Scientist: The target is a DUF4440 domain-containing protein from Pelagibius, possibly just one domain of it, and the binder is a nanobody.

Target sequence: MNAETEIAEVLYTLEARLMDPLVRCSPSVVDGLLSDDFVEFGSSGRVYDKAIMIEALRQDPGFDGPRTIINFKALELSSLVVLVTYRIRETGTIRSSIWRSNGEYWEMVFHQGTRSASG

Starting binder: QVQLVESGGGLVQAGGSLRLSCAASGFTFSNANVAWYRQAPGKEREWVAAIYAEEGSTRYADSVKGRFTISRDNAKNTVYLQMNSLKPEDTAVYYCNVLVIKNKYSPEYYWGQGTQVTVSA

Where do they meet?

Colleague: Mostly on the target's helices and loops, around L22, V23, C25, V29 and F63, with charged R17, D20, D31 and R58 alongside. Numbering is sequential along each chain, not an antibody scheme. All structures and binding changes here are predictions, not measurements. Each step mutates the current lead and is compared with it.

Scientist: Does Y105G, in CDR3, reduce the binder's affinity?

Colleague: Yes, predicted affinity decreases. Glycine keeps the backbone hydrogen bond to target R17 but loses the ring's contacts with target G32 and the target's own Y105. Binder K104 also loses its salt bridge to target D31, so the ring may steady this loop. Tyrosine stays.

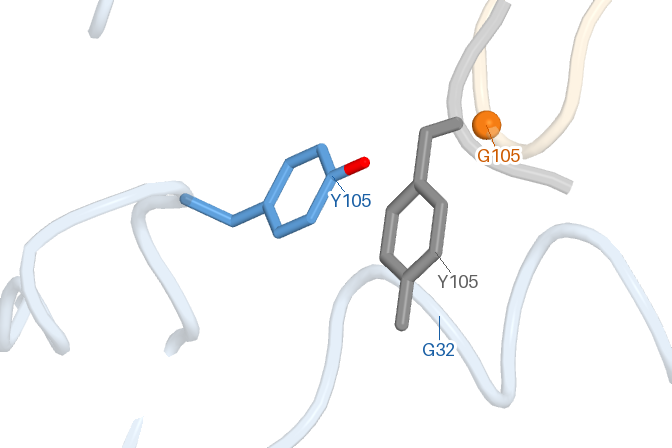
Binder Y105G beside target G32 and Y105, with the old side chain gray, the new one orange and target residues blue. These views use one predicted model apiece and draw its polar contacts as dashes; the text goes by what most predictions agree on, which may be fewer bonds.

Scientist: Does P107V, also in CDR3, weaken binding?

Colleague: No, it is predicted to strengthen it. Valine touches target R17 and V29, as proline did, while binder N33 shifts from target C25 to L22, which binder A35 now meets too. Releasing proline's backbone constraint may let the binder settle differently. This becomes the current lead.

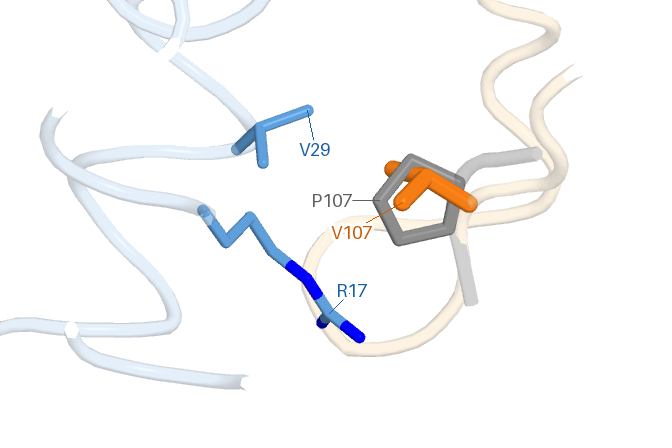
Binder P107V beside target R17 and V29.

Scientist: True or false: A50R, in CDR2, would boost affinity.

Colleague: False; predicted affinity drops sharply. Alanine sits against target F63, and with arginine no reliable binding arrangement emerges. A long, charged side chain probably fits poorly in that hydrophobic spot. We keep alanine.

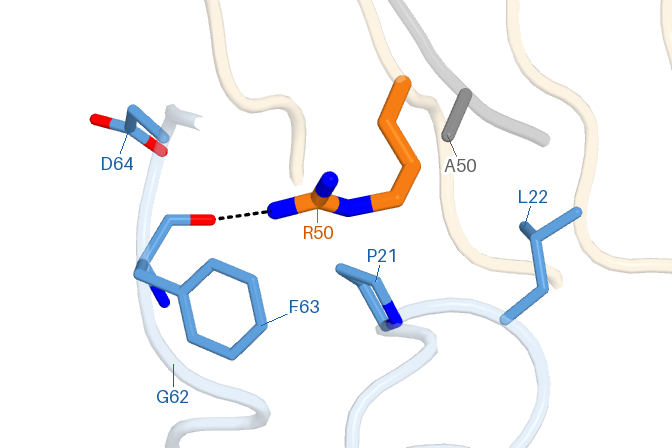
Binder A50R with target P21, L22, G62, F63 and D64.

Scientist: Is binding better after L99W, in CDR3, or not?

Colleague: Not. It's predicted to be far worse. Leucine nestles against target L22 and V23, whereas tryptophan leaves the complex uncertain. Both are hydrophobic, so bulk is the likely problem. Leucine remains.

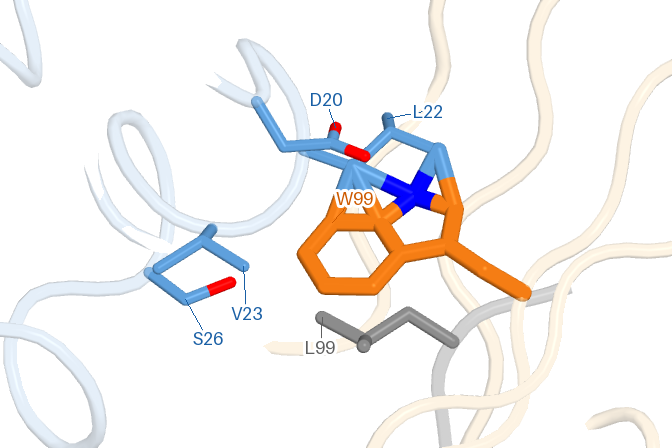
Binder L99W with target D20, L22, V23 and S26.

Scientist: Would you expect N33F, in CDR1, to help the binder engage?

Colleague: No, it should hinder engagement severely. Asparagine touches target L22 and hydrogen-bonds to its backbone and to target S26. Phenylalanine can make neither bond and may be too big; its placement on the target is unresolved. The current lead stands.

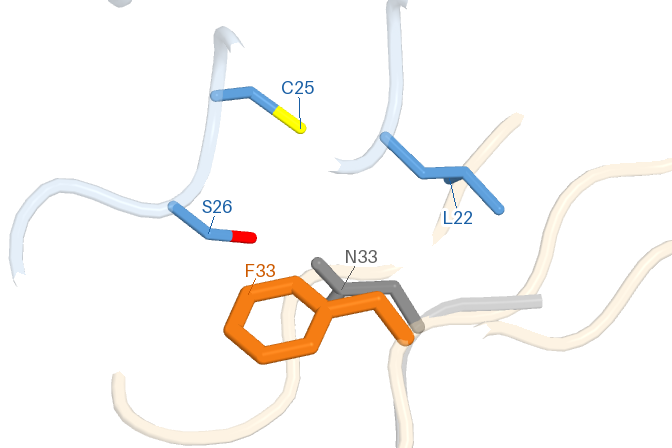
Binder N33F near target L22, C25 and S26.

Scientist: Does Y109E, in CDR3, reduce affinity?

Colleague: Yes, computed affinity falls steeply. Tyrosine lies against target D20 and hydrogen-bonds to it. Glutamate gives no dependable complex, plausibly because it removes the ring and brings a negative charge toward that aspartate. It is dropped.

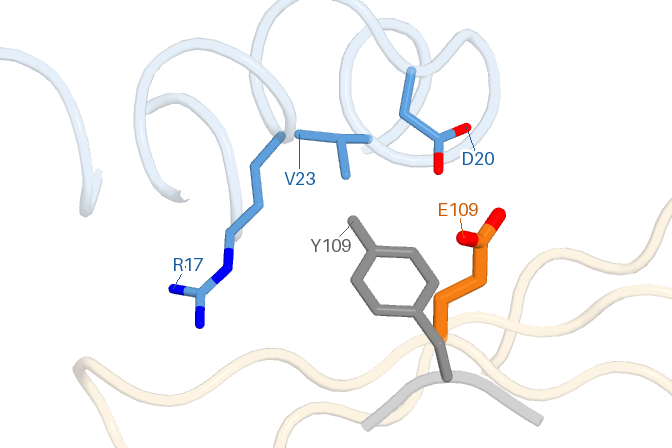
Binder Y109E near target R17, D20 and V23.

Scientist: Does A50L weaken binding?

Colleague: Yes, in the prediction it does. Leucine reaches target C25 as well as F63, but binder Y52 loses F63 and binder N33 slips from target L22 back to C25. Even an uncharged enlargement seems to crowd its neighbours, so alanine stays.

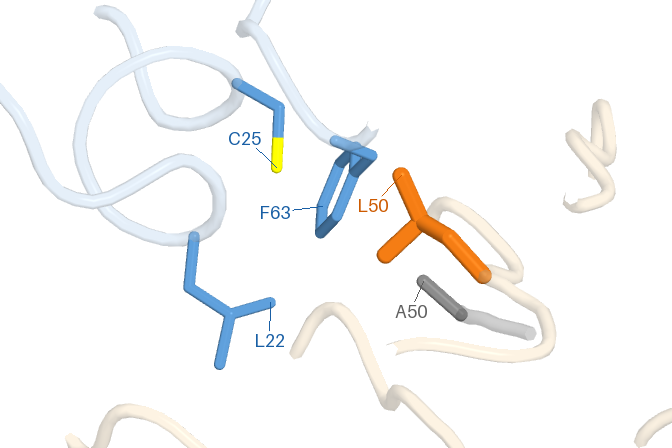
Binder A50L among target L22, C25 and F63.

Scientist: True or false: Y52F, in CDR2, would boost affinity.

Colleague: True, predicted affinity goes up. The ring keeps target C25 and F63 and adds L22. Shedding the hydroxyl probably suits this hydrophobic patch, even though binder R59 now lies near the similarly charged target R58. This is the new current lead.

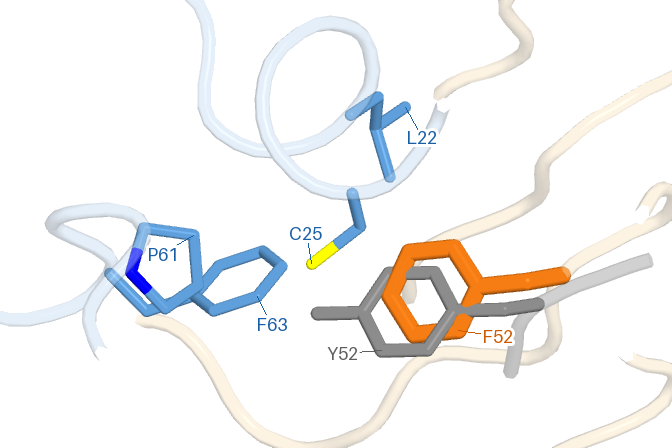
Binder Y52F among target L22, C25, P61 and F63.

Scientist: Is binding better after N33S/Y109F, or not?

Colleague: Better, yes, as modelled. Serine still touches target L22 but lacks asparagine's hydrogen bonds. Phenylalanine gives up the hydrogen bond to target D20, stays against it and adds V23. Binder Y105 also loses its backbone bond to target R17. Improved fit may outweigh those bonds, though neither mutation can be credited alone. Both carry forward.

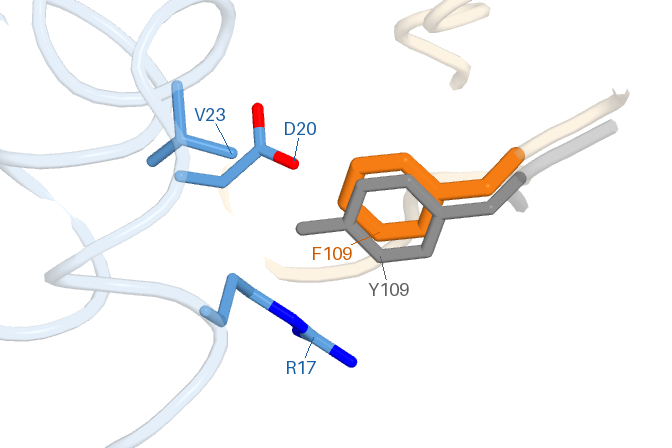
Binder Y109F beside target R17, D20 and V23.

Scientist: Would you expect A50K to help engagement?

Colleague: No, it should hinder it badly. Replacing the alanine beside target F63 with lysine leaves no trustworthy docking. Together with arginine and leucine, that suggests little room here and even less tolerance for positive charge. Alanine is retained.

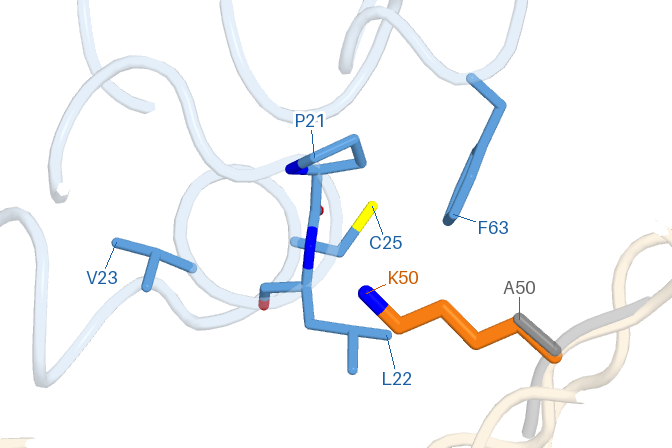
Binder A50K laid onto the earlier design's pose, with target P21, L22, V23, C25 and F63.

Scientist: Does E55Q/Y105W reduce affinity?

Colleague: No, predicted affinity seems about steady. In CDR2, glutamine loses glutamate's salt bridge and only grazes target C25, P27 and R58. Tryptophan keeps tyrosine's contacts with target G32 and Y105, and binder R59 gains target P61. The mutations could each be neutral or could cancel out. Neither is kept.

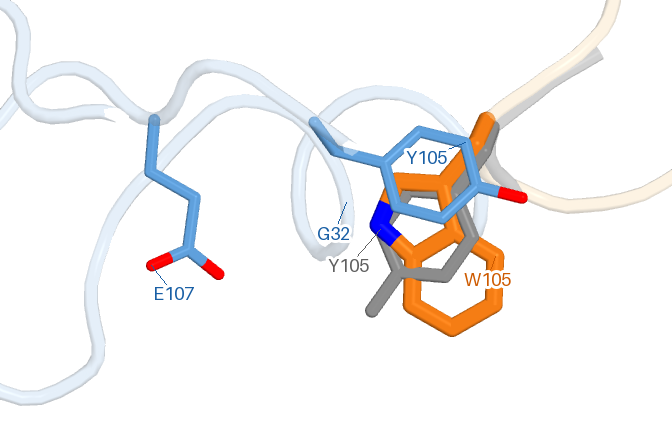
Binder Y105W beside target G32, Y105 and E107.

Scientist: Does S33D weaken binding?

Colleague: Yes, the predicted loss is large. Aspartate keeps target L22 and even adds a hydrogen bond to target S26, while binder E54 loses some contact with target S28. Burying a charge beside a leucine may cost more than the bond repays. Serine stays.

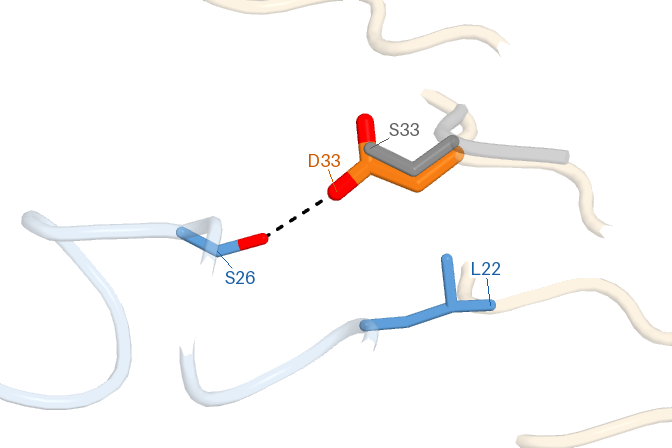
Binder S33D beside target L22 and S26.

Scientist: True or false: R59H, in CDR2, would boost affinity.

Colleague: False; computed affinity goes down. Arginine hydrogen-bonds to the backbone of target R58, while histidine makes no lasting contact, and binder S33 loses target L22. Arginine's reach seems useful despite the like charge nearby, and we keep it.

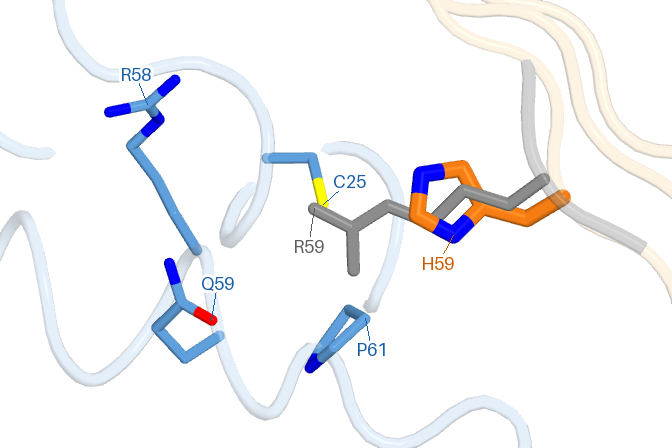
Binder R59H near target C25, R58, Q59 and P61.

Scientist: Is binding better after E54L, in CDR2, or not?

Colleague: Not. It's predicted to be worse. Glutamate touches target S26 and S28, hydrogen-bonding to both the side chain and backbone of S28. Leucine holds on to neither residue, and binder E55 loses its salt bridge to target R58. This edge appears to need a polar partner, so glutamate remains.

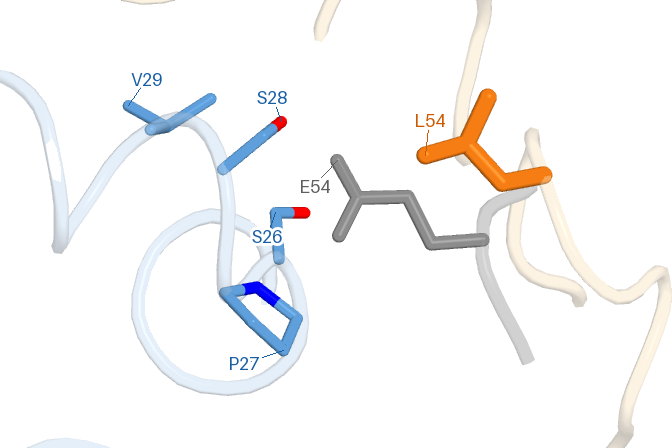
Binder E54L near target S26, P27, S28 and V29.

Scientist: Would you expect N97M, in CDR3, to help engagement?

Colleague: No, it should hinder it greatly. Asparagine only brushes target L22, while methionine makes fuller contact, so the contacts don't explain the loss. The current lead is unchanged.

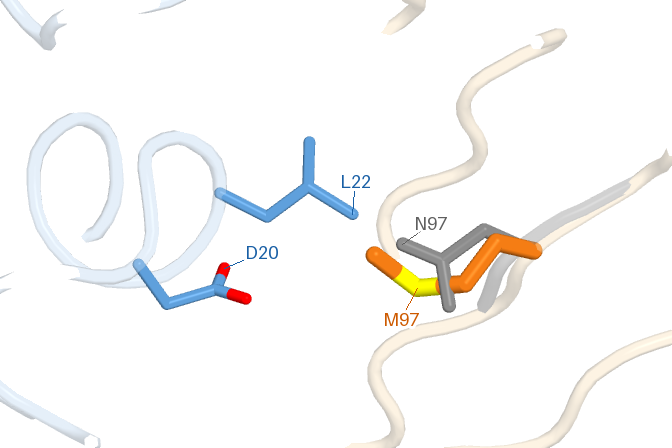
Binder N97M near target D20 and L22.

Scientist: Does V34F/F109W reduce affinity?

Colleague: Yes, predicted affinity decreases heavily. CDR1 position 34 scarcely meets target L22 with either residue. Tryptophan keeps target D20 and V23, adds R17 and hydrogen-bonds to D20. But binder S33 loses target L22, and binder E54 loosens from target S28. Added bulk may displace the loops, though the blame can't be assigned to either mutation. Both are discarded.

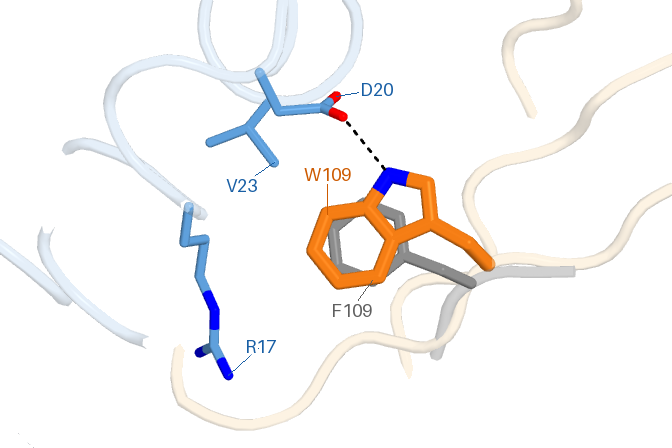
Binder F109W beside target R17, D20 and V23.

Scientist: Which design comes out best?

Colleague: The one carrying N33S/Y52F/P107V/Y109F. It is predicted to bind far better than the start, with a confidently modelled interface.

Its sequence: QVQLVESGGGLVQAGGSLRLSCAASGFTFSNASVAWYRQAPGKEREWVAAIFAEEGSTRYADSVKGRFTISRDNAKNTVYLQMNSLKPEDTAVYYCNVLVIKNKYSVEFYWGQGTQVTVSA

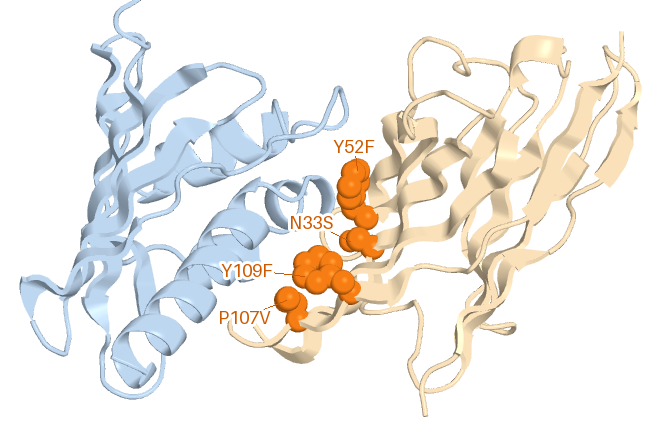
The whole final complex, target pale blue and binder pale orange, with side chains that differ from the start as orange spheres.

Scientist: So what does this target want from a binder?

Colleague: The predictions favor a snug, largely hydrophobic cover for target L22, V23, C25 and F63. On the binder, that means small residues at 33 and 50, phenylalanine at 52 and leucine at 99, with W47 beside target F63. Binder I101 and V107 cover target V29, an aromatic ring at 105 meets target G32 and Y105, and F109, favored together with S33, lies against target D20 and V23.

Around the edge, they favor polar partners: binder E54 for target S28 and binder R59 for the backbone of target R58. Binder K104 and E55 form salt bridges with target D31 and R58, though neither is tested alone.

They argue against extra bulk at binder positions 33, 50 and 99, methionine at 97, glycine at 105, positive charge at 50 and negative charge at 33 or 109. Here an added contact or hydrogen bond is no guarantee of better predicted binding.